Designing a minibinder against an ArsR family transcriptional regulator

The target was an ArsR family transcriptional regulator from Actinomycetes, or possibly one domain of it.

Target sequence: MTKLQRPPAPHPAESVECCPAQNSNDSGRSSTDFEGLAAGLKAIADPTRLKILDIVATAPRSEVCVCDLPEPLGLTQPTVSHHLKVLVEAGLLRREKRGVWAYFSLVPAALGDLVASIPAADAPARFSVTQSGVSR

Its site had a helical part (C67, P70, Q77, P78, S81 and H82) and a strand part (R95, K97, R98 and W101), with G99 and V100 in the connecting loop. The binder was a helical protein of 94 residues.

Starting sequence: SLDEIYARQLEEIAERLEGAGSMEEVYRLMHELERVAQRIEDPDLKEYYIDEFGKALDELEEKLAGEEGAEKFQEAVQRFAYNLKMIIRRGRAQ

Predicted complex (target, then binder):
């Protein structure tokens, strides 16, 4: 059953997702950032929070209104609000107020950066060719 | 004026919120509230209502986050409805 509660709002025009990268040196993974990595991984180590991220990622314009989440999750609004708070505090979702309602969208690059920080994330399942020196 | 008519409609919806038994019902009534507020012709008054209703809803959601108790729900919703009525009265005083 599709509820037409409100049309998806257009995404705010300006996103500054690239700001923290201006002074980074390409040193790969910092071993001193394992506490931040663990906190981010804890925030997604929950089936409901993974499902929320999937819903947001696949929604039109990659955003959802808070009022539209309880139904596909089969959860009460207070429970959904708790999970959204955890994801926002972890920097994985952005909350934007549009009129009366709050909208949630993915923070650009945040999930990708988190996953890339996992040690040995690229180790398994080299299926096709051997790794040659072509990548630079 | 038309904005006075709309403000009375807003008060009627806020009154119904006192008896809401679930957040699903609260959201349904808030959709009605927003629809009426969007018809406000004075743009400053419209923005005031929309912003303050949204802040009140945020406070309700934060208070209820992770809560399952029926008494806590009823108390929070009654305070929420009262807050909405105060917001509407302040806008009418302008």
């Amino acid at each position: 059953m599709t509820k037409l509660q409100r049309p998806p709002a257009p995404h705010p025009a300006e996103s500054v997702e690239c700001c923290p990268a201006q002074n980074s040196n390409d040193s790969g993974r910092s071993s001193t950032d394992f506490e931040g990595l663990a906190a981010g991984l804890k925030a997604i180590a929950d089936p409901t929070r993974l499902k929320i991220l999937d819903i947001v990622a696949t929604a039109p314009r990659s955003e959802v209104c808070v009022c539209d989440l309880p139904e596909p999750l089969g959860l009460t609004q207070p429970t959904v609000s708790h999970h959204l708070k955890v994801l926002v505090e972890a920097g994985l979702l952005r909350r934007e107020k549009r009129g009366v309602w709050a909208y949630f969208s993915l923070v650009p690059a945040a999930l990708g950066d988190l996953v890339a920080s996992i040690p040995a994330a690229d180790a398994p399942a080299r299926f096709s060719v051997t790794q040659s020196g072509v990548s630079r | 004026s038309l904005d006075e008519i709309y403000a009375r409609q807003l008060e009627e919806i806020a009154e119904r919120l006192e008896g809401a038994g679930s957040m699903e019902e609260v959201y349904r009534l808030m959709h009605e509230l927003e629809r009426v507020a969007q018809r406000i012709e004075d743009p400053d008054l419209k923005e005031y209502y929309i912003d303050e209703f949204g802040k009140a809803l945020d406070e309700l959601e934060e208070k209820l986050a992770g809560e399952e108790g029926a008494e806590k729900f009823q108390e929070a919703v009654q305070r929420f409805a009262y807050n909405l009525k105060m917001i509407i009265r302040r806008g009418r005083a302008q």

All structures and binding outcomes described here were computed rather than measured.

At the start, the binder's second helix laid M23 and Y27 against target Q77, with Y27 also reaching C67. Binder Y27, M30, H31 and L57 gathered around target W101, to which E34 made a hydrogen bond. On the third helix, I50 covered the target loop, D58 formed salt bridges with target R95 and K97, and L64 rested on target P78. Each step below was compared with its parent, the best design up to that point.

1. With E24P in the second helix and E62Q in the third, the variant underperformed the starting design in silico. Binder position 24 had no steady target contact before or after, and position 62 lost only a glancing touch on target K85. These contacts explain little. Proline may have disturbed the helix, or removing a negative charge near a lysine may have mattered. Neither change was kept.

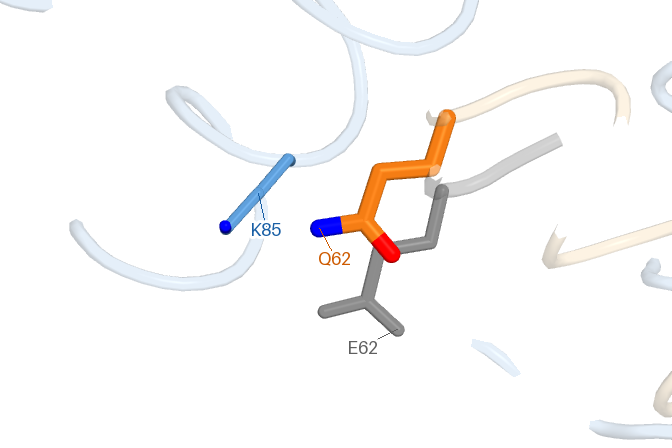
E62Q near target K85, with the old side chain in gray, the new one in orange and target residues in blue. These views use one predicted model apiece and draw its polar contacts as dashes; the discussion ignores those that don't recur across predictions.

2. Y27R, H31A and E34Q, all in the second helix, came out far behind in the prediction. The variant could not be placed on the target with confidence. All the replaced residues had contacted target W101, while Y27 had also lain against C67 and Q77, and E34 against V100. Altering so much around the tryptophan at once may have removed its support. The starting design remained the parent.

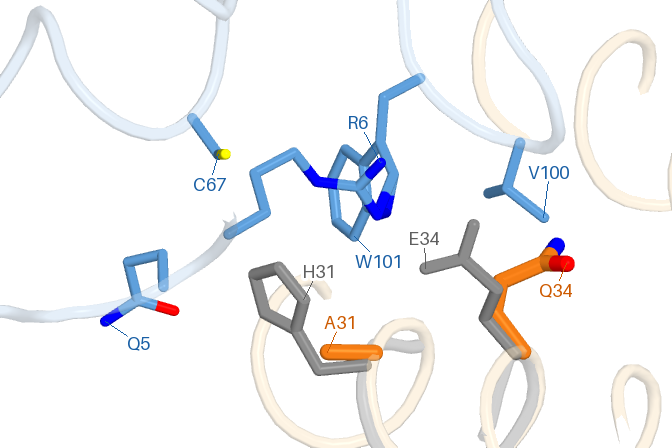
E34Q and H31A, overlaid on the parent's pose, near target C67, V100 and W101.

3. M23F in the second helix, paired with E62N in the third, outperformed the parent in silico. Methionine had packed against target Q77, and phenylalanine extended that contact to P78. Aromatic rings often sit well against proline, which offers a plausible reason for the gain. Binder N62 merely grazed target K85, as glutamate had, though its contribution was not tested separately. Both changes were carried forward.

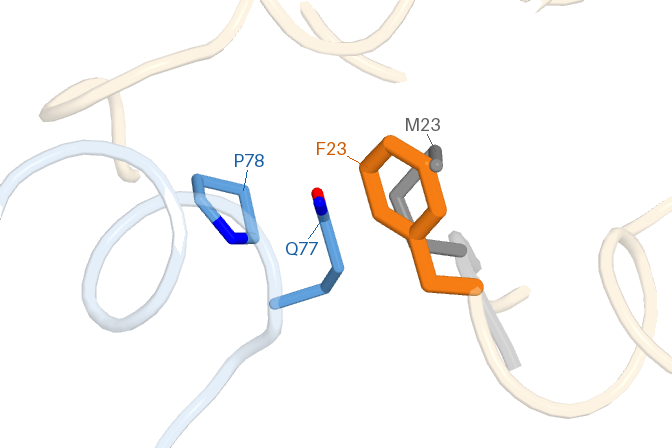
M23F beside target Q77 and P78.

4. Combining Y27R and H31A with I50L gave a design that came out ahead in the prediction. Binder R27 still packed against target C67 and W101, as arginine's long side chain allows, but gave up the tyrosine's packing and hydrogen bond with Q77. A31 hardly reached W101, and L50 kept target G99 while losing V100. Elsewhere, binder E34 gained a hydrogen bond to the target V100 backbone, and E61 gained hydrogen bonds to target Q77 and S81. Binder A65 left target S81, and G66 lost its backbone hydrogen bond with P78. The new polar contacts may have outweighed the losses. Y27R and H31A had also appeared in step 2, which casts suspicion on E34Q there, although positions 23, 50 and 62 differed too. This design became the parent.

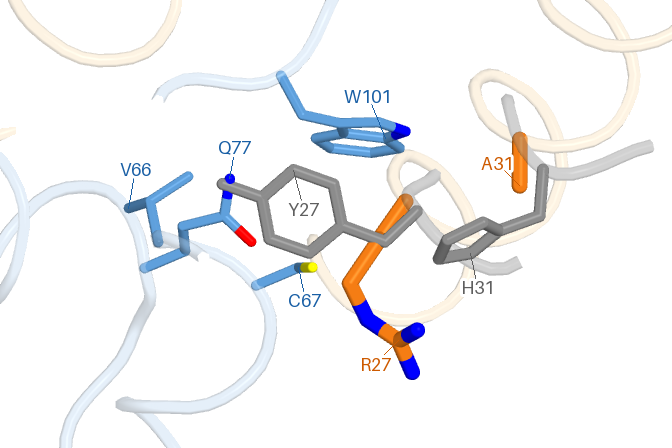
Y27R and H31A with target V66, C67, Q77 and W101.

5. F53L and D58E, both in the third helix, underperformed in silico. Position 53 only brushed target V100 with either side chain. Binder D58 had bridged target R95 and K97, whereas the longer glutamate held R95 alone. Target K97 instead paired with binder D51, and its hydrogen bond moved from the backbone of G54 to that of L50. Aspartate's length seemed better matched to the basic pair, though the smaller residue at 53 may also have cost something. The parent was retained.

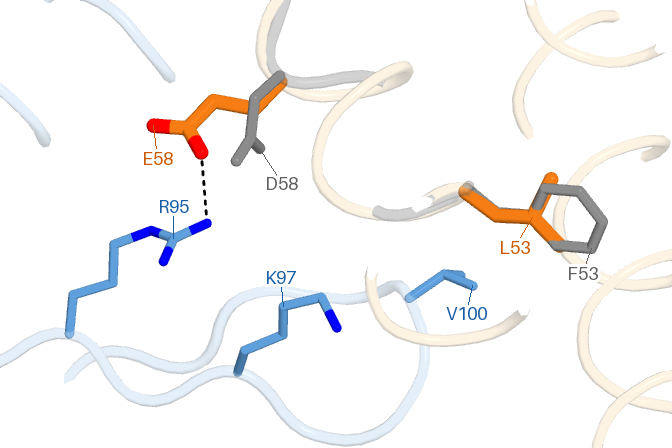
D58E and F53L with target R95, K97 and V100.

6. The prediction put F23L with R27E far behind the parent, and both changes were dropped. No reliable binding arrangement emerged. Leucine removed the ring that had covered target Q77 and P78, while glutamate shortened the side chain lying against target C67 and W101 and reversed its charge. Either could have loosened the second helix's hold.

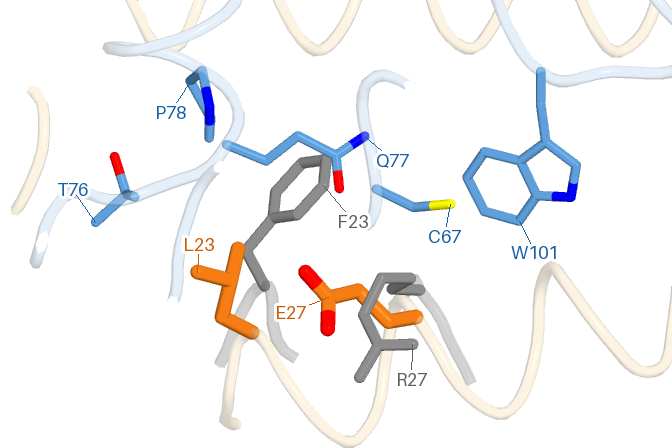
R27E and F23L, overlaid on the parent's pose, near target C67, Q77, P78 and W101.

7. E34Y together with D58E underperformed by a wide margin in silico and was discarded. The variant's position on the target was uncertain. Binder E34 had hydrogen bonded to target W101 and the V100 backbone, a role that a bulky tyrosine would be unlikely to reproduce. D58E had been compatible with a defined complex in step 5, so the tyrosine was the likelier cause, without being isolated.

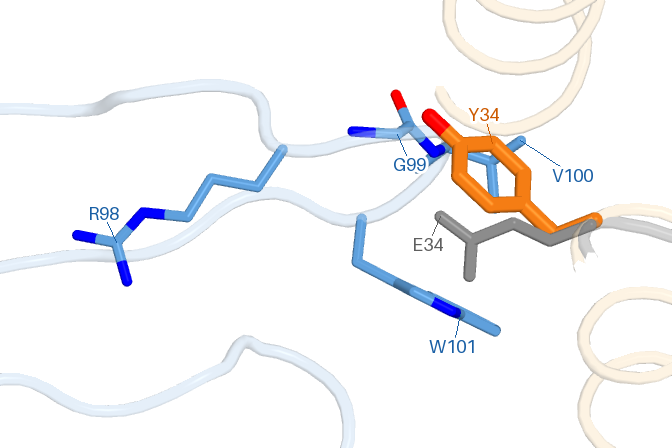
E34Y, overlaid on the parent's pose, beside target R98, G99, V100 and W101.

8. A variant carrying E34K, E61D and L64P came out far behind in the prediction and was not kept. It had no dependable pose, and each change offered a possible reason. Lysine cannot accept hydrogen bonds as E34 could at the target loop. Aspartate at 61 might fall short of target Q77 and S81. Proline replaced the leucine resting on target P78 and could have distorted the third helix.

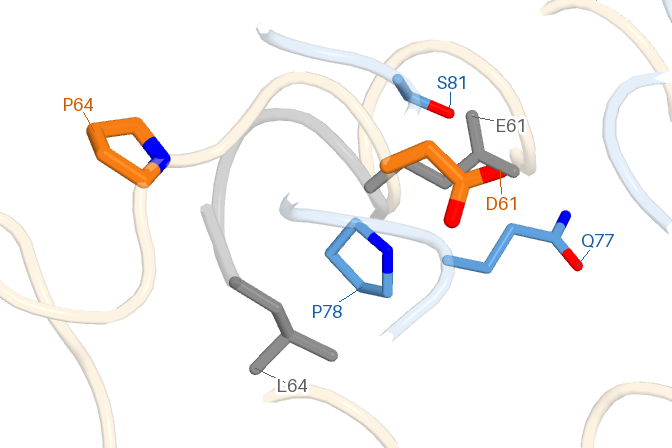
E61D and L64P, overlaid on the parent's pose, near target Q77, P78 and S81.

9. F23Y and E61R also underperformed heavily in silico, leaving the parent in place. The binder's placement was unresolved. Both positions had contacted target Q77, so adding a hydroxyl at 23 and a long, positive side chain at 61 may have crowded that region. Arginine would also be a poor substitute for glutamate as a hydrogen bond acceptor for target Q77 and S81.

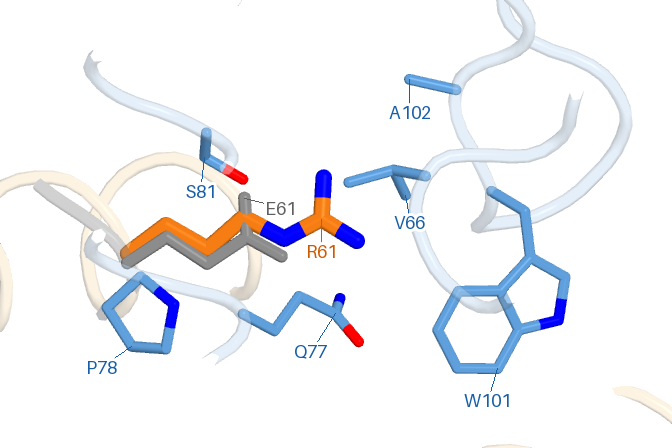
E61R, overlaid on the parent's pose, near target Q77, P78, S81 and W101.

10. E24F, L50K and D58E left the design far behind in the prediction, and none was adopted. No convincing complex was found. Binder E24 had only skimmed target P70, so there was little contact to lose there. Lysine at 50 replaced nonpolar packing on target G99 with a positive charge close to the basic K97 and R98. That may have compounded the altered salt bridging seen with E58 in step 5.

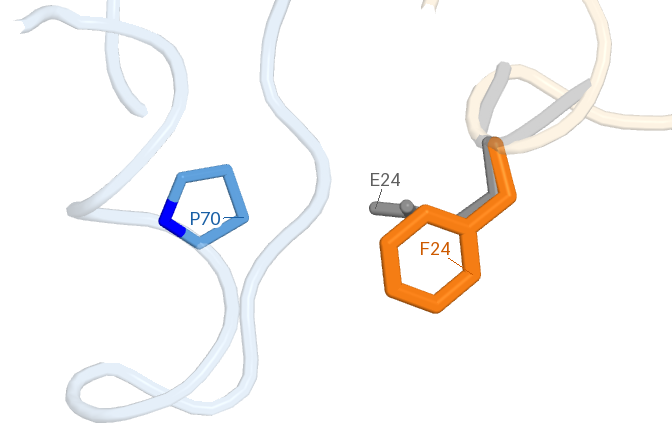
E24F, overlaid on the parent's pose, near target P70.

11. F23M and A31H restored starting residues while R27H introduced a new one, and the combination greatly underperformed in silico. Its pose was too uncertain to read contacts from. Methionine may have surrendered some of the packing on target Q77 and P78, and histidine at 27 may have been too short to span target C67 and W101. Histidine at 31 had contacted W101 in the starting design, but with different neighbors. The parent stayed unchanged.

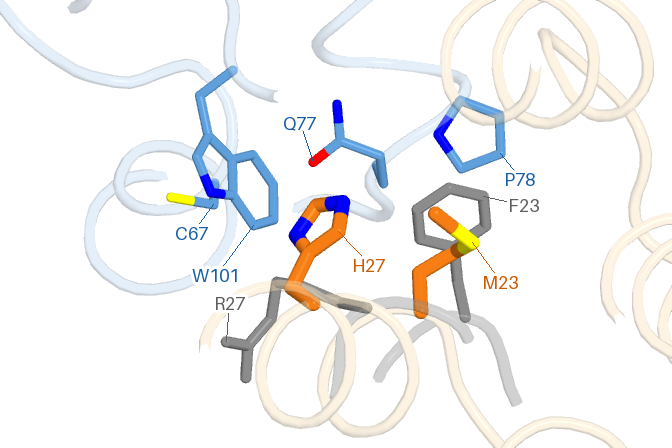
R27H and F23M with target C67, Q77, P78 and W101.

12. With E34N and K55F, the design fell far behind in the prediction and was set aside. It did not settle into a trustworthy pose. Binder K55, in the third helix, had made only marginal contact with target K97, whereas E34 had been closely engaged with V100 and W101. The shorter, neutral asparagine was therefore the more obvious suspect, although an exposed phenylalanine could have contributed.

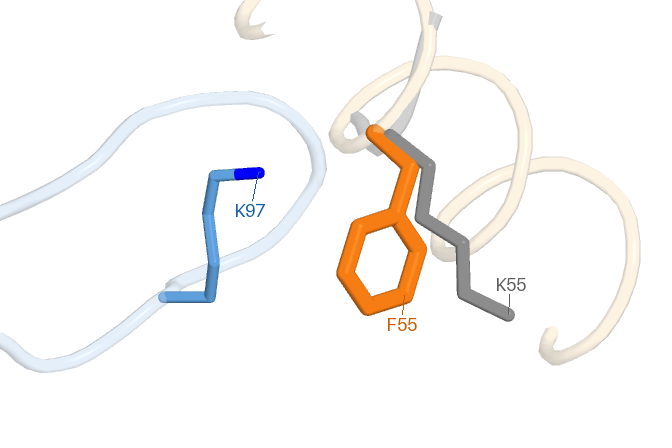
K55F, overlaid on the parent's pose, near target K97.

13. M30V plus E61N underperformed the parent substantially in silico, and neither was retained. Again the binding geometry was unclear. Valine is shorter than methionine and less suited to helices, so it may have left a gap against target W101. Asparagine at 61 could still form hydrogen bonds, but perhaps lacked the reach to make them with target Q77 and S81.

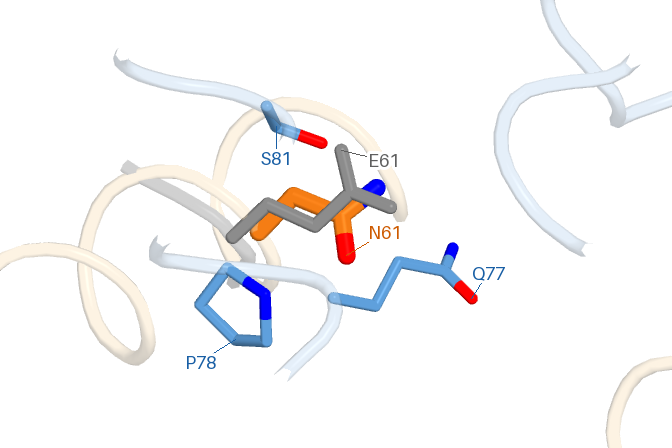
E61N, overlaid on the parent's pose, near target Q77, P78 and S81.

14. R27E, this time with K72E, came out far behind in the prediction and was rejected. Here a pose was available: binder E27 still packed against target W101 but no longer reached C67. Position 72, in the fourth helix, had no steady target contact in either form. Together with step 6, this suggested that glutamate suited position 27 poorly, although K72E also made the binder more negative and could have acted indirectly.

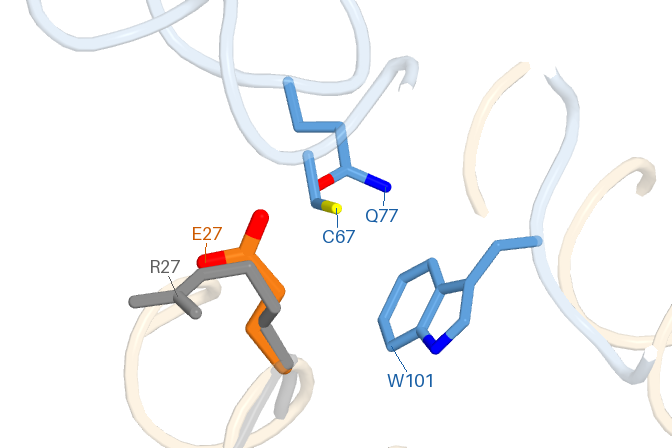
R27E with target C67, Q77 and W101.

15. The changes F23M, E34D and F80L underperformed by a large margin in silico and were not carried forward. Binder M23 touched target P78 but not Q77. D34 kept its packing and backbone hydrogen bond with target V100, yet lost the bond to W101, suggesting that length mattered as well as charge. Position 80, in the fourth helix, stayed clear of the target. Target K97 exchanged binder G54 and D58 for D51, while binder F53 gained packing on target V100 and A65 on H82. These new contacts apparently did not compensate.

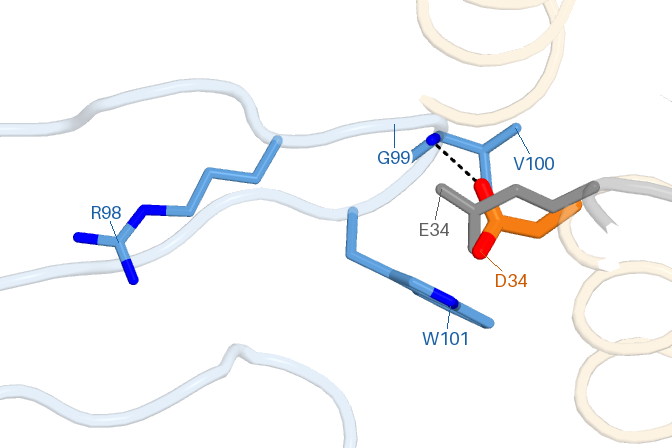
E34D beside target R98, G99, V100 and W101.

16. R27L, E34F and E61I put the variant far behind its parent in the prediction, so it was discarded. No pose could be assigned with confidence. All the new side chains were nonpolar, and those at 34 and 61 could not supply the hydrogen bonds to target V100, W101, Q77 and S81. Added hydrophobicity seemed a poor exchange for these polar contacts.

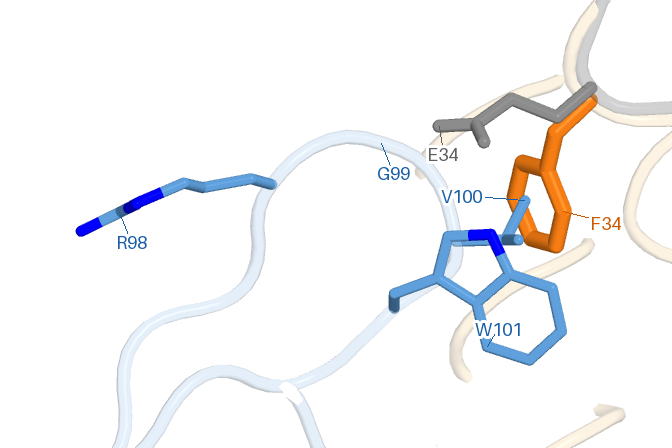
E34F, overlaid on the parent's pose, beside target R98, G99, V100 and W101.

The best design overall was the one from step 4, carrying M23F, Y27R, H31A, I50L and E62N. It far outperformed the starting design in silico, and its interface was predicted with confidence.

Final sequence: SLDEIYARQLEEIAERLEGAGSFEEVRRLMAELERVAQRIEDPDLKEYYLDEFGKALDELENKLAGEEGAEKFQEAVQRFAYNLKMIIRRGRAQ

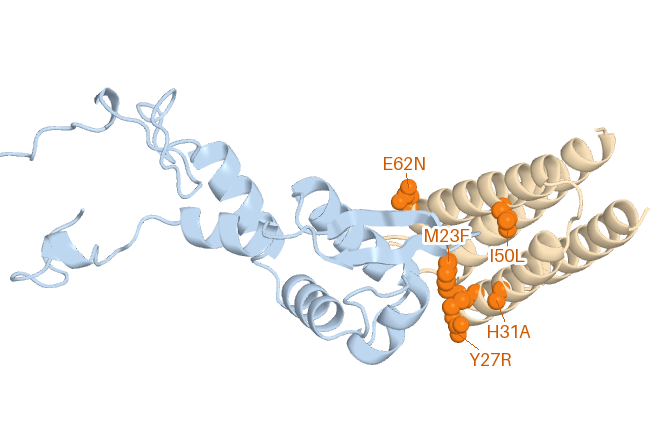
The whole final complex, with the target in pale blue, the binder in pale orange and side chains that differ from the start as orange spheres.

Because changes always came in groups, the preferences at single positions remain inferences. The predictions favored a binder that surrounded target W101 with long side chains, namely R27, M30 and L57, with R27 also reaching target C67. Alanine was tolerated at 31. They favored phenylalanine at 23 against target Q77 and P78, with L64 also on P78 and L50 on G99.

Among the polar contacts, the predictions favored acids of particular lengths: glutamate at 34 for target W101 and the V100 backbone, glutamate at 61 for target Q77 and S81, and aspartate at 58 for target R95 and K97, with the G54 backbone also holding K97. They argued against replacing these acids, even with each other, and against an acid at 27, a lysine at 50, a shorter side chain at 30 or proline within the contacting helices.